# Mutational analysis of a minibinder against the ribonuclease P protein

The target is the protein component of ribonuclease P from the Bacteroidota/Chlorobiota group, possibly a single domain of it: MQEKTRYRLTKQMILRGRTNFQRLFDEGHGFRSRNLVLRYRVADANAPSKAIVAFLVPKKHGRAVDRNRVRRLMREAWRLEYPNIAARLPDKGLLHIGMIWSGKPENIETPALQEVQSDLHNGIDRLLSRASSSEPD

The starting design is a minibinder of 70 residues: MSEEGVELFLAYLEDQMDFIAEEIKESGSPTDEEIEEYEFYRSMYEELAEAYSSGSLDEFASLFELYEEE

Folding the sequences together gives this model.
């Protein structure tokens, strides 16, 4: 049980700005990790090492109560995973990340935190590998 | 803007509003800045969602280009 985790999601850790969103969508790269699509962009390769995130649940995935539940699961998964993410970030670079819920509509009521965290953990491994090279061979 | 892009931007605005609402709930009292910021996102969401639901993609694109933040 990880009750002692000190990580808190602060305003500075949230992706903000229309321009930042637009560039993440237009210039970013995306891939699926089971119920999540992770989209990312190296926003400033020379900035101090940092990752900032948005939690996106499109309306097509259910009613507002279900979308809120899933968004909260994604936030909690990020909070729990962040120490591991931070330890594995490159030495330099500002990373913009979008966590996009892409599970099947019939499954929006059933995901558990552990499932979302697992999808995130596996996706982040792949994301960080891709982001630390300018272009895959 | 594609339908996917529209849906993701509306989801982005919901994420912003939800984050601010949770900060207010945790602090127990909203600041003037938090109220103004929440209202900015709420207003943008309402206008863009209405334009999208009415099928007016040109109106959506125009509103999208007007809504800027840093």

The target site combines a hydrophobic patch (Phe21, Phe25, Leu56, Ile100), a loop running from Arg8 to Gly17, and a basic helix carrying Arg67, Arg71, Arg72 and Arg75. Binder helix 1 lies across all three. Helix 2 reaches the target loop, while helix 3 and the tail sit near target Arg18. All structures here are predicted, and each effect on binding is computed from those models rather than measured. Every step mutates the incumbent, the best binder so far.

Step 1. Glu7Gln, Glu26Gln and Phe64Lys are introduced together. Glu7 grazes target Pro58, Lys59 and Lys60, Glu26 pairs with target Arg8, and Phe64 rests against target Arg18 and Gln22. Predicted affinity falls, and the starting design stays. The variant has no reliable pose. Removing acids and adding a lysine probably suits this basic surface poorly, though the individual effects cannot be separated.

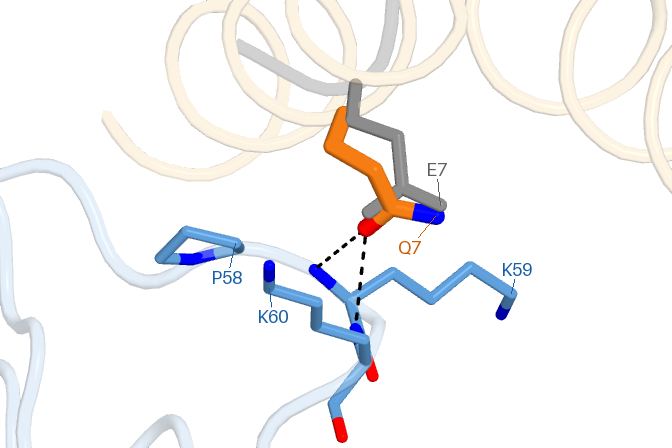
Glu7Gln is shown with the old side chain in gray, the new one in orange, and target Pro58, Lys59 and Lys60 in blue. Dashes in these pictures mark polar contacts in a single prediction; the text goes by what most predictions agree on, which may be fewer bonds.

Step 2. Glu22Lys reverses the charge of a helix 1 residue paired with target Arg72, and Tyr67Phe alters a tail residue whose backbone hydrogen-bonds to target Arg18. The pair is predicted to be harmless but offers no gain and is not kept. Lys22 has no stable partner, while Phe67 retains the backbone bond and leans on target Arg18. Either the salt bridge matters little or the new packing offsets its loss.

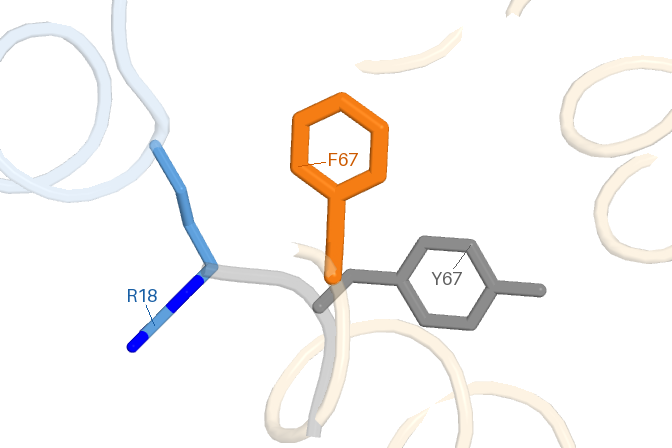
Tyr67Phe is shown beside target Arg18.

Step 3. Leu8Arg and Phe9Leu change neighbours in helix 1. Leu8 sits on the target's hydrophobic patch, and Phe9 lies against target Arg18 and Phe21. Predicted affinity falls sharply, and both mutations are dropped. The binder can no longer be placed with confidence. The cost of burying a charged arginine among nonpolar side chains is a likely cause, although losing the Phe9 ring may contribute.

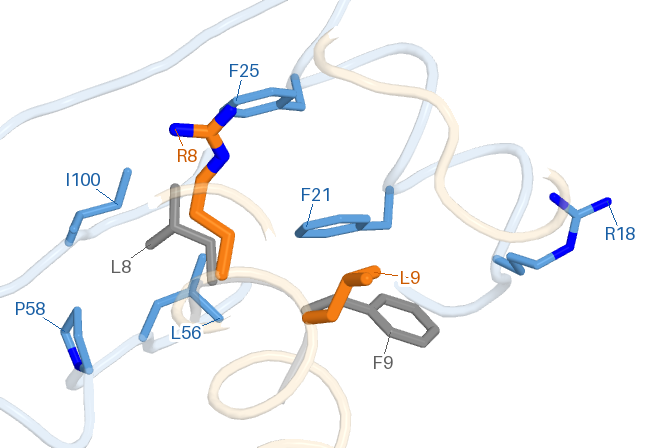
Leu8Arg and Phe9Leu are laid onto the earlier pose, with target Arg18, Phe21, Phe25, Leu56 and Ile100.

Step 4. Gln16Asn shortens a helix 1 side chain that hydrogen-bonds to target Arg16 and the backbone of target Leu15. The mutation is predicted to be very helpful and enters the incumbent. Asn16 itself only brushes those residues, but binder Tyr12 gains packing against target Leu15 and Gly17 and a hydrogen bond to the backbone of target Arg16. The shorter amide may let the helix settle closer to the loop, so that the benefit appears one turn away.

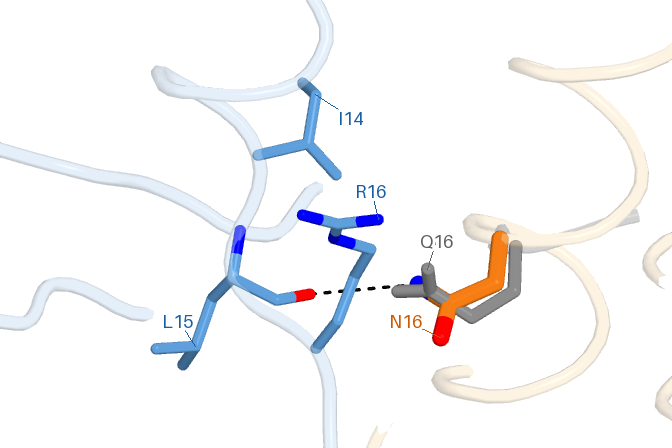
Gln16Asn is shown with target Ile14, Leu15 and Arg16.

Step 5. Glu37Asp shortens the helix 2 acid that forms salt bridges with target Lys11 and Arg16. This is predicted to be harmful, so Glu37 remains. Asp37 hardly reaches either partner. Binder Tyr41 picks up contact with target Arg16, but Tyr12 loses what it gained in step 4. Since the charge is unchanged, reach appears to be what matters.

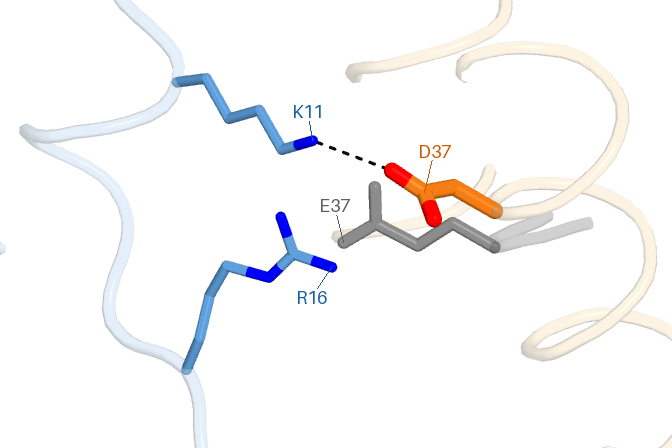
Glu37Asp is shown with target Lys11 and Arg16.

Step 6. Asp15Val is combined with Tyr67Asn. Asp15, midway along helix 1, hydrogen-bonds to the backbone of target Phe55, lies against target Arg71 and pairs with target Arg75; the Tyr67 backbone bonds to target Arg18. Predicted affinity falls steeply, leaving the incumbent unchanged. No dependable pose emerges. Valine has no side-chain hydrogen-bonding group and is a poor helix former, which may explain the result, but the tail mutation could share the blame.

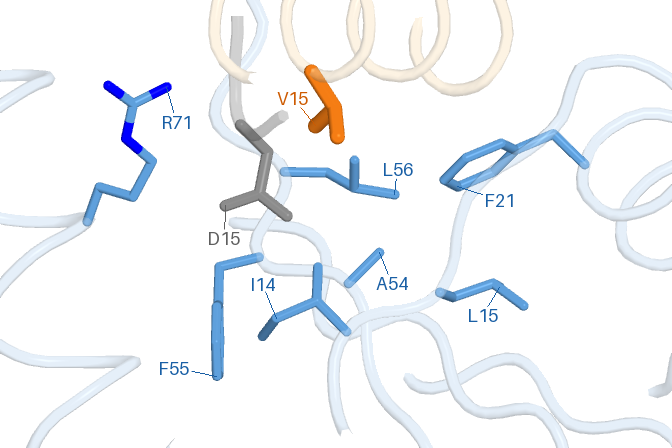
Asp15Val is shown among target Ala54, Phe55, Leu56 and Arg71.

Step 7. Leu8Glu alone replaces the leucine that contacts target Phe21, Phe25, Leu56 and Ile100. It is predicted to be very harmful and is discarded. The complex has no confident arrangement. Together with step 3, this suggests that the patch rejects charge of either sign, even though the surrounding surface is basic.

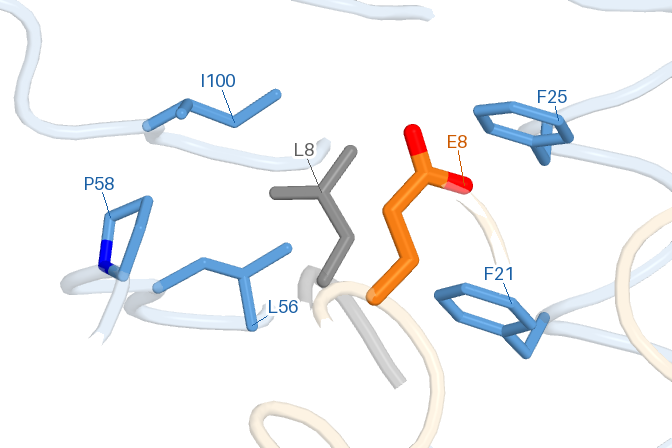
Leu8Glu is laid onto the earlier pose, with target Phe21, Phe25, Leu56 and Ile100.

Step 8. Asp15Asn neutralises the residue facing target Phe55, Arg71 and Arg75. Glu69Tyr replaces a tail residue that touches target Gly17 and bonds to the backbone of target Thr19. Predicted affinity rises, and both mutations are carried forward. Asn15 gives up the salt bridge, keeps the bond to target Phe55 and adds packing on target Ala54, while Tyr69 only skims target Gly17 and Arg18. A neutral amide may be cheaper to bury than a carboxylate, but neither mutation is tested alone.

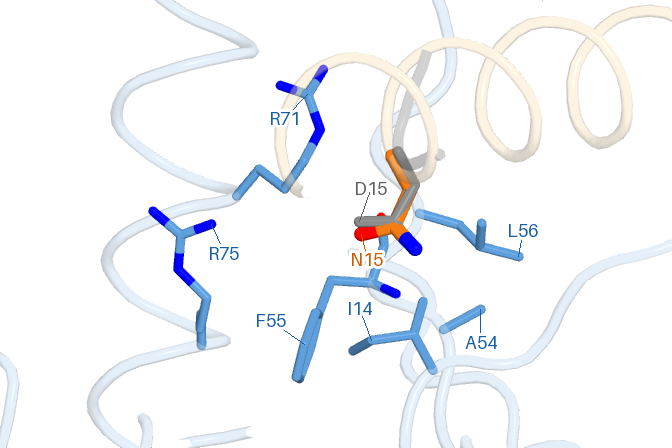
Asp15Asn is shown with target Ala54, Phe55, Arg71 and Arg75.

Step 9. Tyr12Phe, Tyr52Phe and Tyr69Glu are applied together. Tyr12 nestles among target Leu15, Arg16, Gly17, Phe21, Ala54 and Leu56, hydrogen-bonding to the loop backbone. Tyr52 in helix 2 has no lasting target contact, and Tyr69 has only a marginal one. The set is predicted to be harmful and is not adopted. Phe12 keeps the packing without the hydrogen bonds, and neither Phe52 nor Glu69 engages the target. The lost bonds could be responsible, but so could either of the other changes.

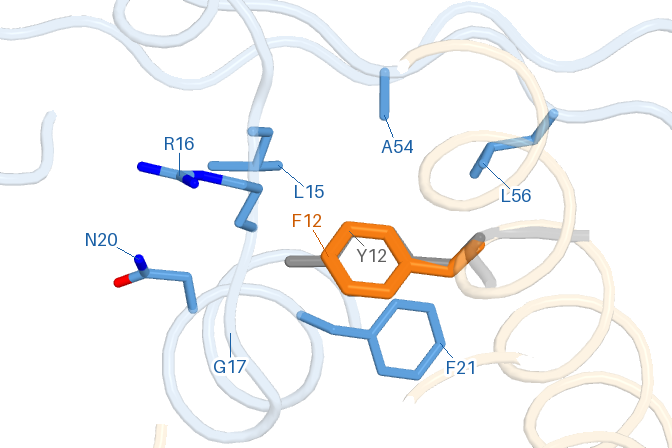
Tyr12Phe is shown with target Leu15, Arg16, Gly17, Phe21, Ala54 and Leu56.

Step 10. Leu8Tyr, Asn15Asp and Phe19Trp all lie on helix 1. Leu8 occupies the hydrophobic patch, Asn15 bonds to target Phe55, and Phe19 covers target Leu9, Thr10, Lys11 and Ile14. There is a large fall in predicted affinity, and the incumbent stands. Tyr8 exchanges target Leu56 for Pro58, Asp15 regains the salt bridge to target Arg75, and Trp19 shifts toward target Phe55 and Arg75. Binder Phe64 and Glu65 lose their polar links to target Arg18, suggesting that the larger rings disturb the fit some distance away.

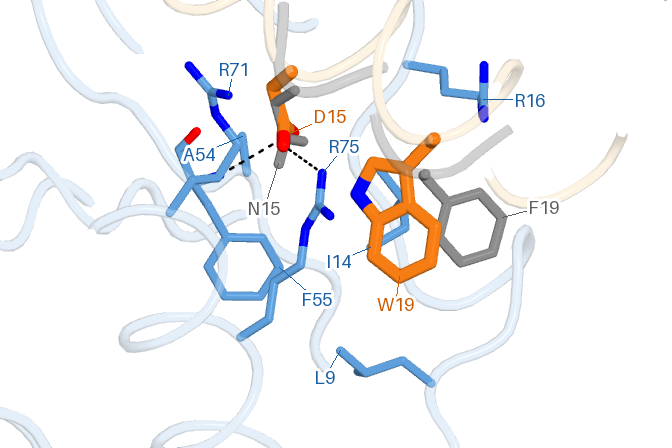
Asn15Asp and Phe19Trp are shown with target Leu9, Ile14, Phe55, Arg71 and Arg75.

Step 11. The mutations are Phe9Met, Leu10Lys and Asn15Trp. Phe9 contacts target Phe21, Leu10 grazes target Lys59, and Asn15 fits against target Ala54, Phe55 and Arg71. The combination is predicted to be very harmful and is rejected. It yields no trustworthy pose. Tryptophan is probably too large for the space at position 15, and Lys10 may add repulsion near target Lys59.

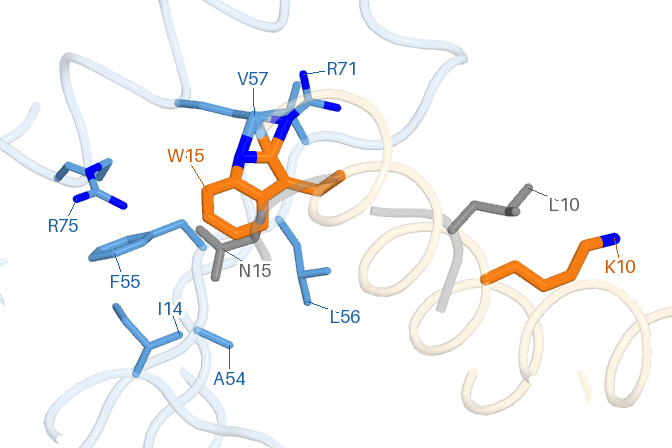
Asn15Trp and Leu10Lys are shown with target Ala54, Phe55, Leu56, Val57 and Arg71.

Step 12. Phe9Val and Phe19Ser replace the rings that meet target Phe21 and the target loop around Ile14, respectively. Predicted affinity falls a long way, so both phenylalanines stay. Val9 still touches target Phe21, but Ser19 keeps only target Ile14. New loop contacts from binder Asn15, Asn16 and Glu23 come with losses at target Arg71 and Arg18. Reduced nonpolar coverage of the loop is a plausible cause, possibly compounded by valine's low helix propensity.

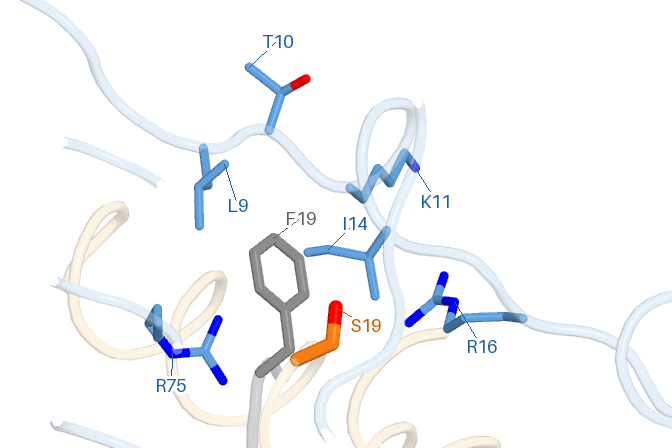
Phe19Ser is shown with target Leu9, Thr10, Lys11 and Ile14.

Step 13. Tyr12Leu and Phe19Trp alter the aromatic residues along the target loop, where Tyr12 meets target Leu15 to Gly17 and Phe19 meets target Leu9 to Lys11 and Ile14. The pair is predicted to be harmful and is set aside. Leu12 retains only target Phe21 and Leu56, Trp19 trades target Lys11 for Arg75, and binder Glu4 gains contact with target Phe25. Leucine seems too small to span both patch and loop, although its effect is not isolated.

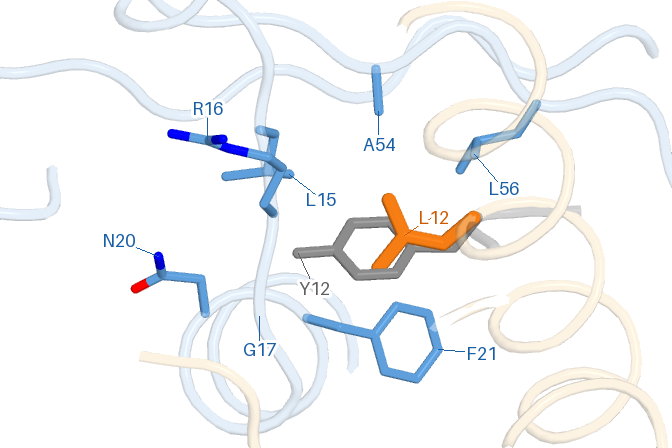
Tyr12Leu is shown with target Leu15, Arg16, Gly17, Phe21 and Leu56.

Step 14. Glu7Lys, Asp18Glu and Glu65Ala each change an acid. Glu7 bonds to the backbone of target Lys59 and Lys60, Asp18 pairs with target Arg72 and Arg75, and Glu65 in helix 3 pairs with target Arg18. Predicted affinity falls markedly, and none is retained. The binder adopts a different pose, with Glu18 bridging to target Arg67 and Arg71 and with Lys7 and Ala65 disengaged. As in step 1, a less negative binder probably complements the site less well.

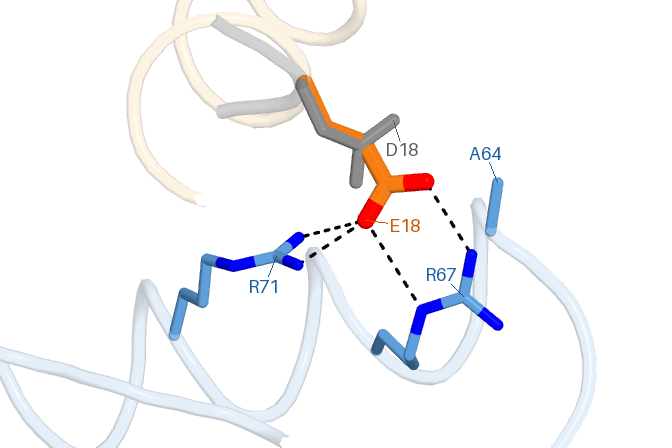
Asp18Glu is shown with the old binder laid onto the new pose, beside target Ala64, Arg67 and Arg71.

Step 15. Phe64Tyr adds a hydroxyl to the helix 3 ring lying against target Arg18, Phe21 and Gln22. Predicted affinity is essentially unchanged, and the incumbent keeps Phe64. Tyr64 preserves the packing and hydrogen-bonds to target Gln22, but its backbone bond to target Arg18 is absent. The gain and loss may roughly cancel.

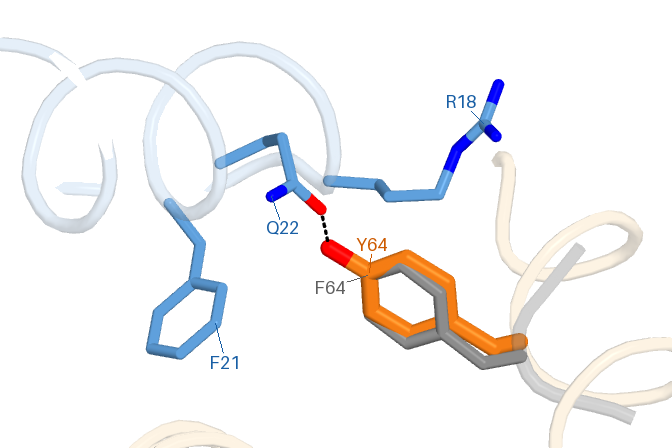
Phe64Tyr is shown with target Arg18, Phe21 and Gln22.

Step 16. Phe9Thr and Glu14Trp replace, in helix 1, the ring touching target Phe21 and the acid paired with target Arg67 and Arg71. They are predicted to be strongly harmful and go no further. The binder's placement becomes uncertain. Removing aromatic packing and salt bridges at once is the likely reason, with the share of each unknown.

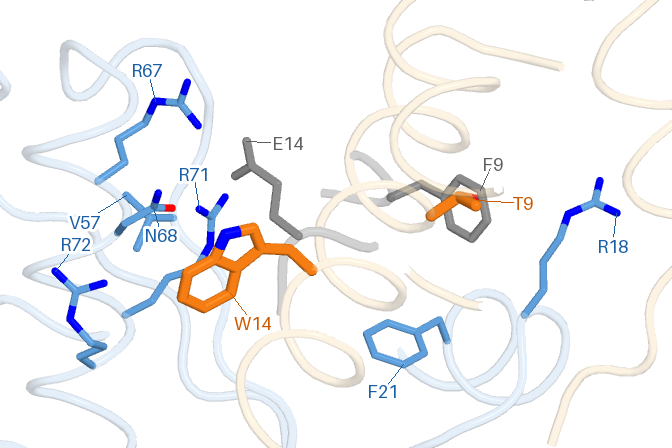
Glu14Trp and Phe9Thr are shown with target Arg18, Phe21, Arg67 and Arg71.

Step 17. Tyr12Ile, Phe19Leu and Glu26Leu introduce aliphatic side chains along helix 1. Tyr12 spans the target's patch and loop, Phe19 covers the loop, and Glu26 pairs with target Arg8. Predicted affinity falls heavily, and the incumbent is retained. There is no reliable pose to inspect. Branched side chains may substitute poorly for broad rings, and Leu26 cannot form a salt bridge.

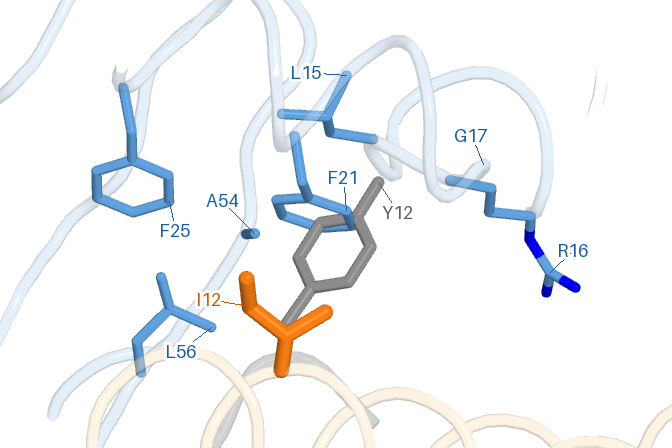
Tyr12Ile is shown with target Leu15, Arg16, Gly17, Phe21 and Leu56.

Step 18. Tyr12Phe, Met44Tyr and Phe64Tyr involve all three helices. Tyr12 bonds to the backbone of target Arg16 and Gly17, Met44 has no persistent target contact, and Phe64 rests on target Arg18, Phe21 and Gln22. Predicted affinity rises, and the variant becomes the incumbent. Phe12 keeps most of the packing, Tyr44 hydrogen-bonds to target Arg18, and Tyr64 bonds to target Gln22 while keeping its backbone bond to target Arg18. Binder Glu14 and Tyr69 gain contacts with target Arg71 and Gly17, respectively, and Glu65 loses its salt bridge. Given steps 9 and 15, Tyr44 is a plausible source of the gain, but no variant isolates it.

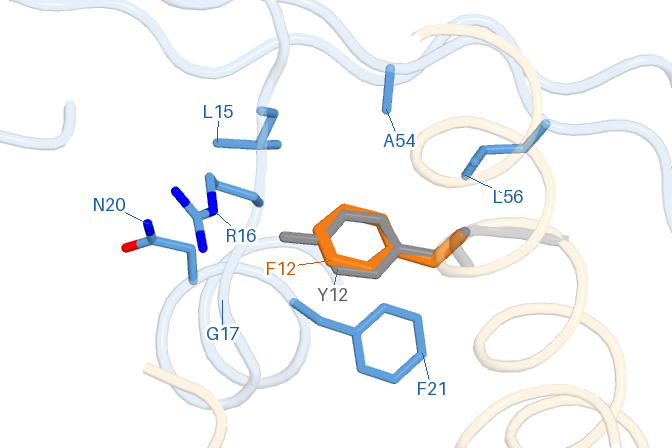
Tyr12Phe is shown among target Leu15, Arg16, Gly17, Phe21, Ala54 and Leu56.

The step 18 variant is the best design overall, with predicted affinity far above that of the start and a confidently modelled interface. It carries Tyr12Phe, Asp15Asn, Gln16Asn, Met44Tyr, Phe64Tyr and Glu69Tyr: MSEEGVELFLAFLENNMDFIAEEIKESGSPTDEEIEEYEFYRSYYEELAEAYSSGSLDEFASLYELYEYE

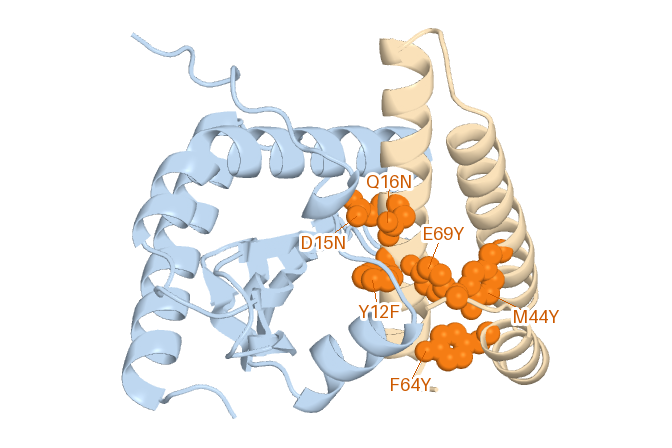
The final complex is shown with the target in pale blue, the binder in pale orange and the side chains that differ from the start as orange spheres.

The predictions favor an interface carried by binder helix 1. They favor leucine at position 8 on the target's hydrophobic patch, an aromatic ring at 12 between patch and loop, and phenylalanine at 9 and 19, although the evidence for these rings comes from combined mutations. Compact amides suit positions 15 and 16, where they can hydrogen-bond to the target backbone. Asn16 provides the only predicted gain traced to a single mutation.

Around this core, the predictions favor acids facing the target's basic residues, at binder positions 7, 14, 18, 26 and 37, with the full length of glutamate at 37. Tyrosines at 44, 64 and 69 fit as a group around target Gly17, Arg18 and Gln22, while the salt bridges of binder Glu22 and Glu65 appear more expendable. The models argue against charge at position 8, valine or tryptophan at 15, small or aliphatic replacements for the core rings, tryptophan at 19, and the removal of several acids at once.